# Cytochrome c and a Nanobody: Worked Problems at a Binding Interface

## The starting design and how it sits

The target is cytochrome c from a member of the Alphaproteobacteria, a small electron-carrying protein. The binder is a nanobody of 120 residues.

Target sequence: MKKRNPQKNTMITLIILSVTPFMLCPYGFAGDREVYLKNCGVCHTLSPSAARRQGPPLNQIIGRKAGSIKDFPYSDGLRSADWQWSAKTLDRWLENPQGMVPDSYMMYSEKDAKIRQQIIKFLSSNPSS

Starting binder sequence: QVQLVESGGGLVQPGGSLRLSCAASGFTLSTLIMSWVRQAPGEGFEWVSSIFPKGPTLDGDSAKGRFTTSRDDAKNTLYLQMSNLQPEDTGVYYCATGMKLRDGSSEFSWGQGTQVTVSS

Predicted structure:
Amino acid sequence: MKKRNPQKNTMITLIILSVTPFMLCPYGFAGDREVYLKNCGVCHTLSPSAARRQGPPLNQIIGRKAGSIKDFPYSDGLRSADWQWSAKTLDRWLENPQGMVPDSYMMYSEKDAKIRQQIIKFLSSNPSS
Amino acid sequence: QVQLVESGGGLVQPGGSLRLSCAASGFTLSTLIMSWVRQAPGEGFEWVSSIFPKGPTLDGDSAKGRFTTSRDDAKNTLYLQMSNLQPEDTGVYYCATGMKLRDGSSEFSWGQGTQVTVSS
């Protein structure tokens, strides 16, 4: 039985946890959510019941068929897509949406593989709740 | 150089109407998703509506049934017709779009905004 964690660095962690709203973010995951919100949150929601935005909601996106949100006005290429979203297809998509779907309306692209993996890791955690 | 210039805001009484305009230069606005967003005093941004290149619009809950987004491709201008305005509609209204820059990076562009004040 071991109940300890390496919280010997706890003094720094405890000070941080007691001082700011940042203290409510999970250790090690605050960066992933923040990276997601900075790059995706302006155009996408994480709730299907939220007000619509420029892009479709991204809740539970892993496994979803591309272009499949009802009544969303996708480009023709994305509406006719035959793949499901996965870590691999999201990585290609985020790197160059127009390379994957030439008529895509999504202008955001992310050349930094580390940032793409942070976004994908966040989305894979099913953050809608 | 990309520019978005909002205009048409003002002071109206509850139940009134306003038409906002967004003149775009440096790009053809009909090739991109164009959006209206607003910010009330002390609040974050709220997505009001979007118009897609082929013409369909998506409206946020606050705009549904009261606001109409349209564009005039010949004038490269986006419009927001607002009706039955209420005090909760008070805020600065921006038109906005995502753009891909020459270096391959992305930018979300918006203008300086136009103030709408609904007050009796």

Structures and outcomes here are computed, not measured: a model's score for its own predicted interface, not an assay, sets each verdict. Numbering runs sequentially along each chain.

In the starting model, the binder's CDR1 and CDR2 cover target residues Arg52 to Gln54, Phe72, Pro73 and Tyr105. Binder Phe52 and Leu58 pack there, Ser35 hydrogen-bonds to target Gln54, and Lys54 forms a salt bridge with target Asp76. CDR3 reaches target Met107, Tyr108 and Ser109, while its Phe108 rests on target Val42. This design is the first template. Each variant is compared with the current template and replaces it only if predicted to be better.

## CDR3 polar contacts and the CDR2 loop

Problem: Tell me whether S35A, K54R, G104Y and S106W, made together, affect how the binder binds the target.

Solution: They seem to: predicted binding weakens greatly, and the template stays. In the template, Ser35 hydrogen-bonds to target Gln54, Lys54 pairs with Asp76, Gly104 bonds to Ser109 through its backbone, and Ser106 bonds to the backbone of Met107 and Ser109. The variant has no reliable predicted placement, so its new contacts can't be read. Two large aromatics replacing small CDR3 residues may crowd the loop.

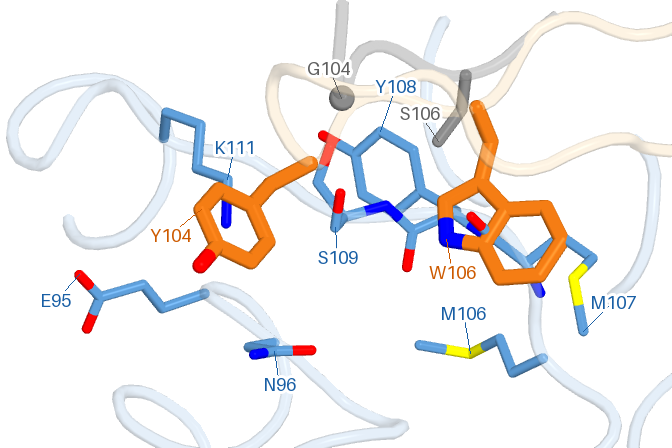
S106W and G104Y, new side chains orange and old ones gray, laid onto the earlier pose near target Met107, Tyr108 and Ser109 in blue. Here and below, any dashes link polar atoms that lie close in one sampled model; the description keeps to bonds found in a majority of the models.

Problem: If we swap in the L58I and D59N variant, does the binder hold onto the target any differently?

Solution: Yes, it is predicted to lose some hold, and the template stays. Both replacements are in CDR2. Ile58 packs on target Arg52, Phe72 and Pro73 just as Leu58 does, and residue 59 only grazes Arg52 either way. The contacts don't explain the drop, though Asn59 does lack the negative charge that Asp59 holds near Arg52.

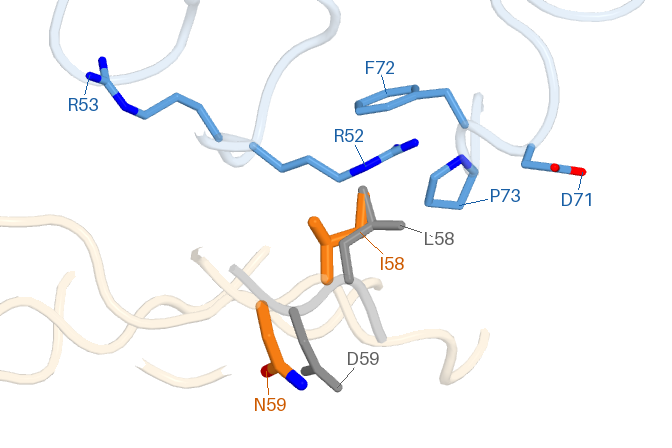
L58I and D59N beside target Arg52, Phe72 and Pro73.

Problem: How does the K54Y, P56F, M99W and K100V variant stack up against the template on binding?

Solution: Far behind it, by prediction; the template is kept. In CDR2, Lys54 pairs with target Asp76 and Pro56 packs on Pro73. In CDR3, Met99 lightly meets Met107, while Lys100 packs on Met107 and hydrogen-bonds to Gln98. The model can't place the variant with confidence. Three bulky aromatics arriving at once may be hard to fit, but no single replacement can be blamed.

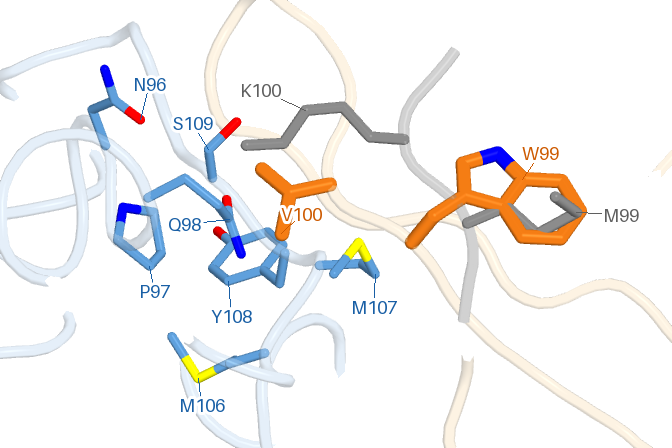
K100V and M99W laid onto the earlier pose, near target Gln98, Met107 and Tyr108.

## The CDR1 floor and the Met107 patch

Problem: For binding to the target, is the I33V, S35N, G98L and L101W variant an upgrade or a downgrade?

Solution: An upgrade, by prediction, and all four replacements enter the template. In CDR1, Val33 keeps Ile33's packing on target Gln54 and Tyr105, and Asn35 keeps Ser35's hydrogen bond to Gln54 while adding packing. In CDR3, Leu98 packs on Met107 and Tyr108, where Gly98 only grazed Met107; Trp101 finds no steady partner. The pose shifts, and Ser106 loses its hydrogen bonds to the backbone of Met107 and Ser109. Leu98's added nonpolar surface may help outweigh that loss.

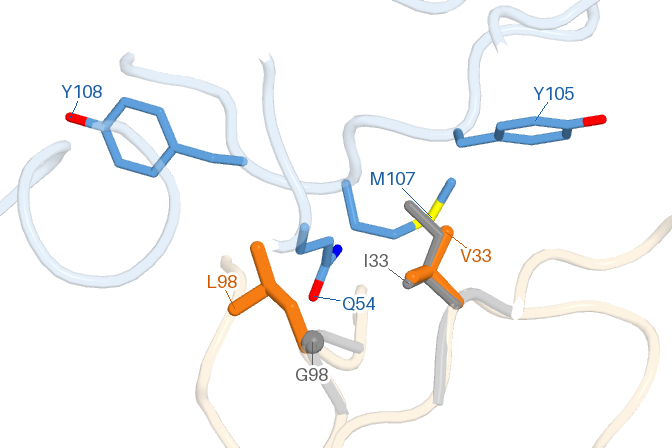
I33V and G98L near target Gln54, Tyr105, Met107 and Tyr108, with the old binder laid onto the new pose.

Problem: Please excuse the basic question, but what do L32T, N35P, F52I and L58R do to affinity for the target?

Solution: They reduce it sharply, the model predicts, so the template stands. There, Leu32 packs on target Met107, Asn35 bonds to and packs on Gln54, Phe52 covers Gln54, Phe72, Pro73 and Tyr105, and Leu58 packs on Arg52, Phe72 and Pro73. No trustworthy pose emerges for the variant. Arg58 would bring a positive charge close to target Arg52, a likely source of repulsion.

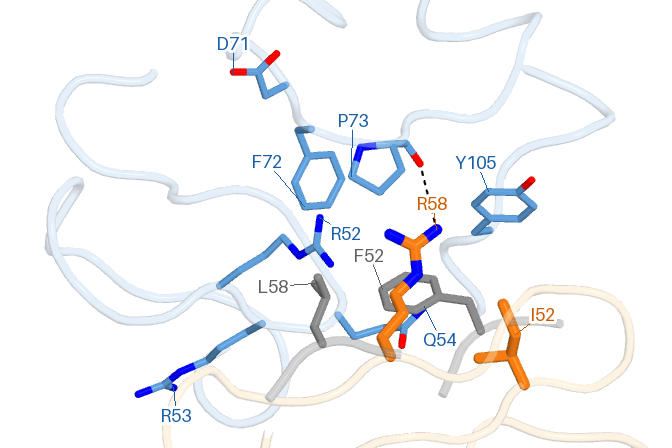
L58R and F52I around target Arg52, Phe72, Pro73 and Tyr105.

Problem: Do L32T, N35Q, P53F and G104M undermine what the template already does well against the target?

Solution: Yes, severely, according to the prediction, and none is carried forward. The template uses Leu32 against target Met107, Asn35 against Gln54, Pro53 against Tyr105, and Gly104's backbone to bond with Ser109. The variant's placement is too uncertain to show what replaces these contacts. Thr32 is smaller and more polar than Leu32, perhaps a poorer partner for Met107, but the four changes can't be separated.

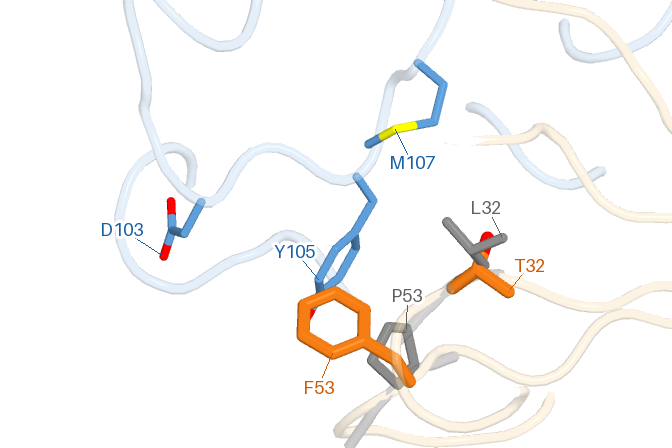
P53F and L32T laid onto the earlier pose, near target Tyr105 and Met107.

## Leu58, Phe108 and their neighbours

Problem: Tell me whether L58V and F108I affect how the binder binds the target.

Solution: They appear to, with predicted binding falling far below the template, which stays. Val58, in CDR2, still packs on target Arg52 and Pro73 but loses Phe72. Ile108, in CDR3, has no steady contact where Phe108 packs on Val42 and Cys43. The pose also shifts. Both new side chains are smaller, which may leave the surface less well covered.

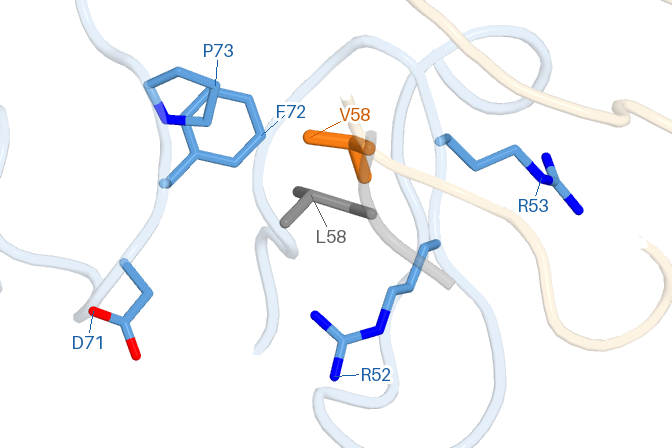
L58V beside target Arg52, Phe72 and Pro73.

Problem: If we swap in the F52L, L58D, E107V and F108Y variant, does the binder hold onto the target any differently?

Solution: Yes, it is predicted to lose hold badly; the template remains. In that template, Phe52 and Leu58 cover target Phe72 and Pro73, Phe108 packs on Val42 and Cys43, and Glu107 has no steady partner. The variant gets no dependable pose. A charged Asp58 is probably a poor match for nonpolar Phe72 and Pro73, though the other changes may matter too.

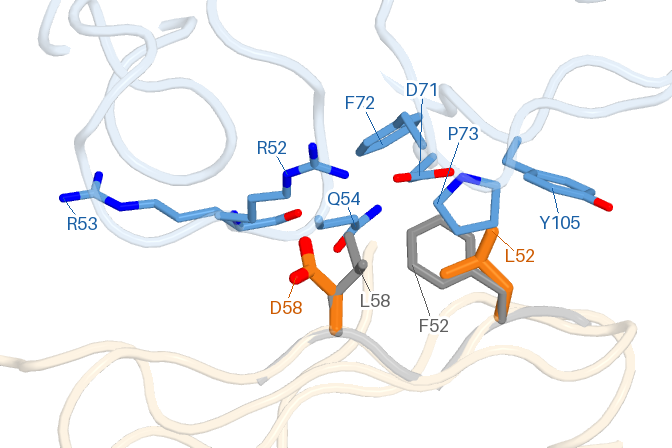
L58D and F52L laid onto the earlier pose, near target Arg52, Phe72, Pro73 and Tyr105.

Problem: How does the V33I and N35S variant stack up against the template on binding?

Solution: Roughly level, by prediction, so the template is unchanged. Both replacements restore the starting CDR1 residues. Ile33 packs on target Gln54 and Tyr105 as Val33 does. Ser35 keeps the hydrogen bond to Gln54 but gives up Asn35's packing, and the pose shifts. The shared contacts probably account for the near tie: similar nonpolar groups at 33, small polar ones at 35.

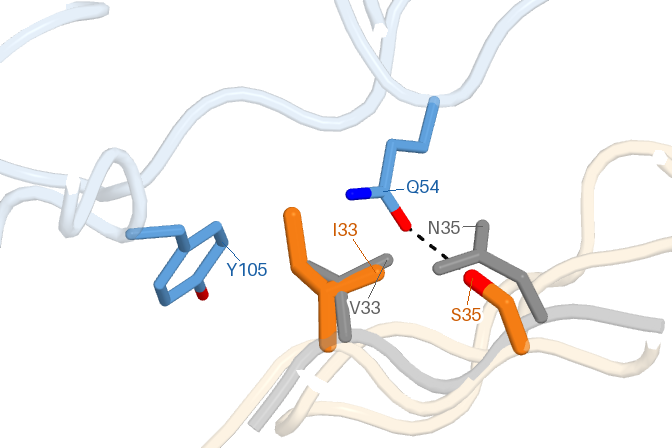
V33I and N35S near target Gln54 and Tyr105.

Problem: For binding to the target, is the V33I and F108V variant an upgrade or a downgrade?

Solution: A large downgrade, the model predicts, and the template holds. Ile33 again keeps its packing on target Gln54 and Tyr105, but Val108 loses Phe108's contacts with Val42 and Cys43, and the pose shifts. Since V33I also sits in the level variant just before, suspicion falls on F108V: a small aliphatic group may not replace the aromatic ring.

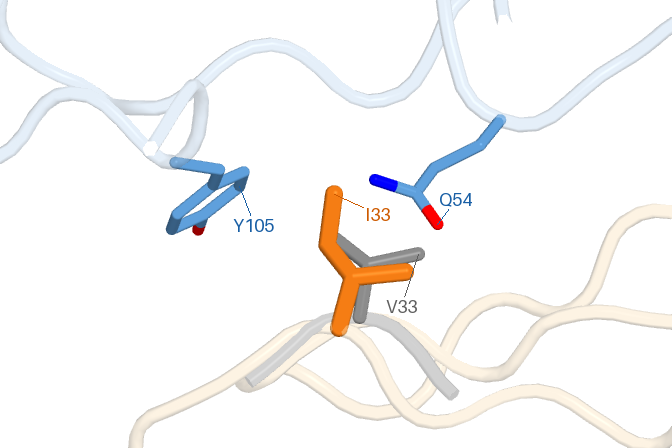
V33I near target Gln54 and Tyr105.

## Position 52 and the CDR3 tip

Problem: Please excuse the basic question, but what do F52Y and K100P do to affinity for the target?

Solution: They raise it, by prediction, and both join the template. In CDR2, Tyr52 keeps Phe52's packing on target Phe72, Pro73 and Tyr105 and trades packing on Gln54 for a hydrogen bond to its backbone. In CDR3, Pro100 stays packed on Met107 but loses Lys100's hydrogen bond to Gln98. The pose shifts. Tyrosine's hydroxyl, absent from phenylalanine, plausibly helps, though the pair isn't tested apart.

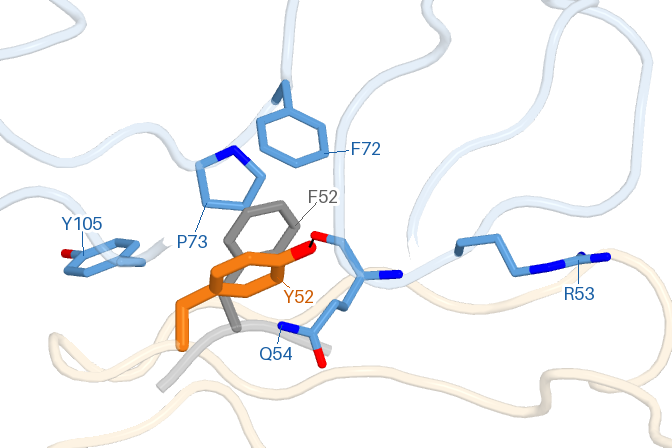
F52Y near target Gln54, Phe72, Pro73 and Tyr105.

Problem: Do G104Y and E107V undermine what the template already does well against the target?

Solution: Yes, and heavily, in the model's estimate; the template stays. Both lie in CDR3. Tyr104 only brushes target Ser109, Glu110 and Lys111, little more than Gly104 manages with Ser109. Glu107 forms a salt bridge with Arg4, whereas Val107 just touches Ile12, and the pose shifts. Losing that charge pair may contribute, since valine can't replace it.

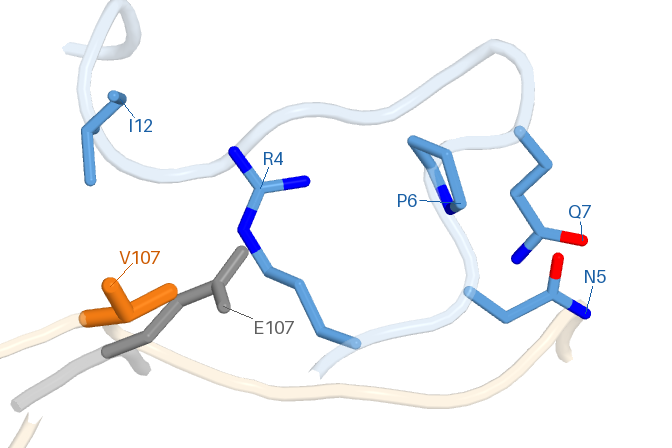
E107V near target Arg4 and Ile12.

Problem: Tell me whether K54N and R102S affect how the binder binds the target.

Solution: They don't appear to: predicted binding is about the same, and the template is kept. In CDR2, Asn54 loses Lys54's salt bridge with target Asp76 but hydrogen-bonds to Tyr105 and to the backbone of Tyr74. In CDR3, Ser102 gains contacts with Met1 and Lys2, where Arg102 had no steady partner. As the pose shifts, Gly26 and Trp101 also meet Lys2 and Lys3. The new polar contacts may offset the lost charge pair.

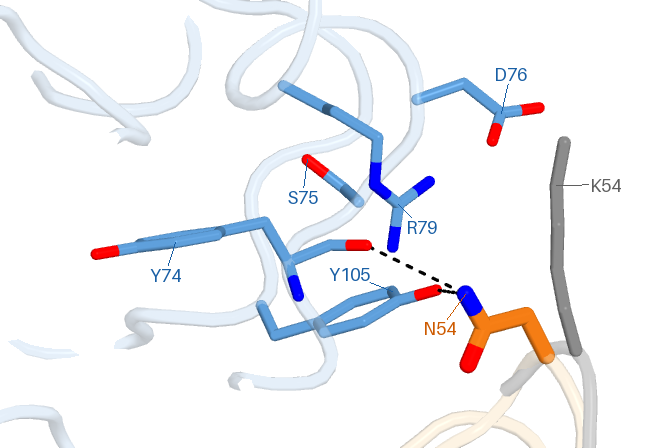
K54N near target Tyr74, Asp76 and Tyr105.

Problem: If we swap in the M99L and S106P variant, does the binder hold onto the target any differently?

Solution: Yes, it is predicted to hold on better, and both CDR3 replacements enter the template. Leu99 lightly touches target Met107, where Met99 had no steady contact. Pro106 packs on Asn39 and Tyr108, where Ser106 only grazed Met107 and Tyr108. In the shifted pose, Trp101's backbone bonds with the backbone of Met107 and Ser109, and Asp103 forms a salt bridge with Lys111. These gains fit the result, but can't be assigned to either replacement.

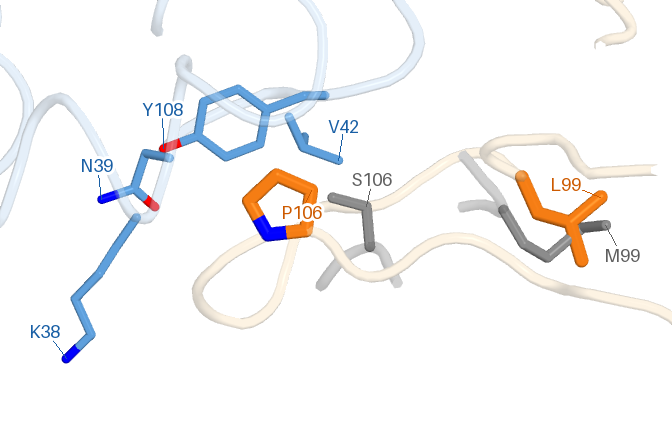
S106P and M99L near target Asn39 and Tyr108, with the old binder laid onto the new pose.

Problem: How does the T31G, P100G, R102L and F108I variant stack up against the template on binding?

Solution: Far behind it, by prediction, so nothing is carried forward. In CDR1, Thr31 lightly touches target Tyr105 and Met107. In CDR3, Pro100 packs on Met107, Arg102 grazes Ser109 and Lys111, and Phe108 packs on Val42 and Cys43. The variant's pose is unreliable. Gly100 has no side chain to cover Met107, and Ile108 again lacks the aromatic ring; either could contribute.

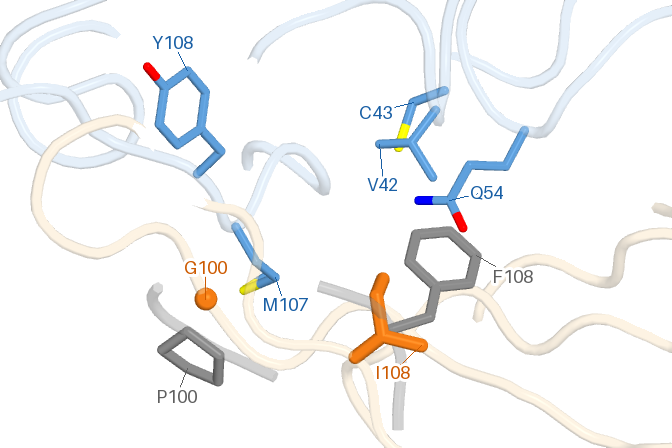
F108I and P100G laid onto the earlier pose, near target Val42, Cys43 and Met107.

## Tyr52 and the CDR3 strand

Problem: For binding to the target, is the Y52F and P106S variant an upgrade or a downgrade?

Solution: A steep downgrade, by prediction; the template stays. Phe52 packs on target Gln54, Phe72, Pro73 and Tyr105 but loses Tyr52's hydrogen bond to the Gln54 backbone. Ser106 keeps Tyr108 and loses Asn39. The pose shifts, costing Trp101's backbone bonds to Met107 and Ser109 and Ser105's packing on Lys38. The lost polar contacts likely matter, but the two replacements remain entangled.

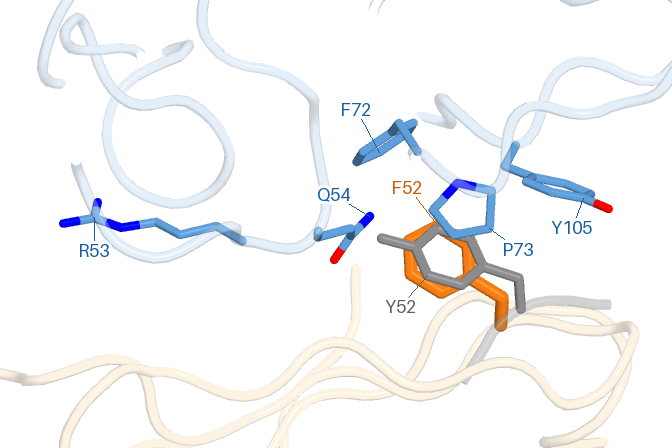
Y52F near target Gln54, Phe72, Pro73 and Tyr105.

Problem: Please excuse the basic question, but what do Y52D, D103S, S105A and P106S do to affinity for the target?

Solution: They cut it greatly, the model predicts, and the template is retained. There, Tyr52 covers target Phe72, Pro73 and Tyr105, Asp103 pairs with Lys111, Ser105 bonds to Asn39 and packs on Lys38, and Pro106 packs on Asn39 and Tyr108. The variant has no convincing pose. Ser103 has no charge to pair with Lys111, one plausible loss among several.

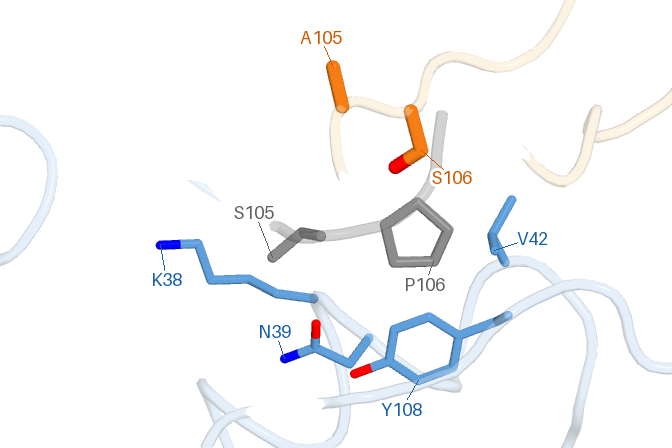
P106S and S105A laid onto the earlier pose, near target Lys38, Asn39 and Tyr108.

Problem: Do L98M and F108Y undermine what the template already does well against the target?

Solution: Yes, to a plain but not drastic degree, by prediction, so the template stands. In CDR3, Met98 keeps target Met107 but loses Tyr108. Tyr108 of the binder keeps Val42 and Cys43 and gains packing and a hydrogen bond with Gln54, which Asn35 also packs on. The shifted pose loses Trp101's bond to Ser109, Asp103's salt bridge with Lys111 and Ser105's bond to Asn39. The gains at Gln54 may not repay those polar losses.

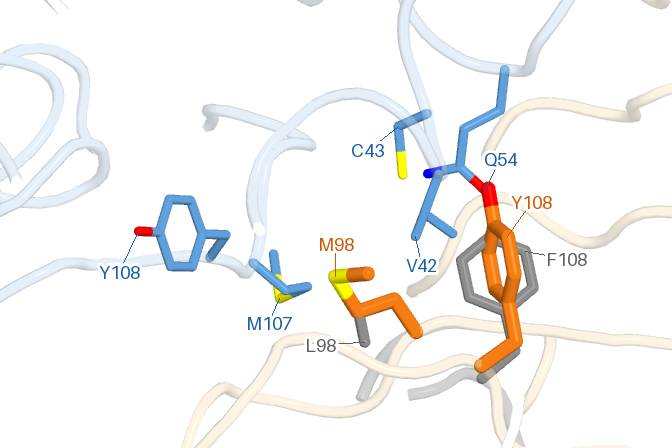
F108Y and L98M near target Val42, Cys43, Gln54, Met107 and Tyr108.

## The finished interface and what the target wants

The best design overall is the template that gained M99L and S106P. It is predicted to be far better than the start, with a confident modelled interface, and carries I33V, S35N, F52Y, G98L, M99L, K100P, L101W and S106P.

Final binder sequence: QVQLVESGGGLVQPGGSLRLSCAASGFTLSTLVMNWVRQAPGEGFEWVSSIYPKGPTLDGDSAKGRFTTSRDDAKNTLYLQMSNLQPEDTGVYYCATLLPWRDGSPEFSWGQGTQVTVSS

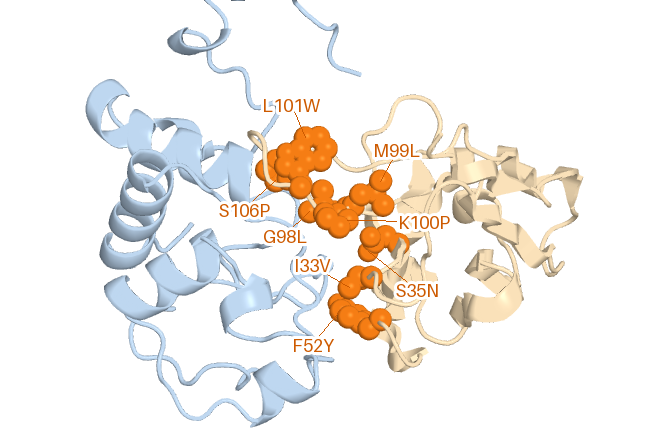
The whole final complex, target pale blue and binder pale orange, with side chains that differ from the start as orange spheres.

The predictions favor a binder that covers the target's nonpolar patches and satisfies the polar groups around them. Toward Phe72, Pro73 and Tyr105, position 52 suits an aromatic, with tyrosine adding a bond to Gln54's backbone. Position 58 suits leucine: valine, arginine and aspartate all appear in variants that fall far, and isoleucine in one that falls less.

Beside Gln54, position 33 accepts valine or isoleucine, and position 35 a small polar residue, asparagine or serine. Position 54 can offer lysine to Asp76 or, with R102S alongside, asparagine to Tyr74 and Tyr105.

Around Met107, the best design uses nonpolar Leu32, Leu98 and Pro100. Pro106 covers Asn39 and Tyr108, while Asp103 answers Lys111 with opposite charge. At 108, phenylalanine is the safest choice for Val42 and Cys43; isoleucine and valine lose that contact wherever a pose can be read, and tyrosine keeps it without a predicted gain overall.

What to avoid, on this evidence, is charge at position 58, small aliphatics at 108, and several bulky replacements at once. Most of these lessons come from combined replacements, so they are leads to test one at a time, not settled rules.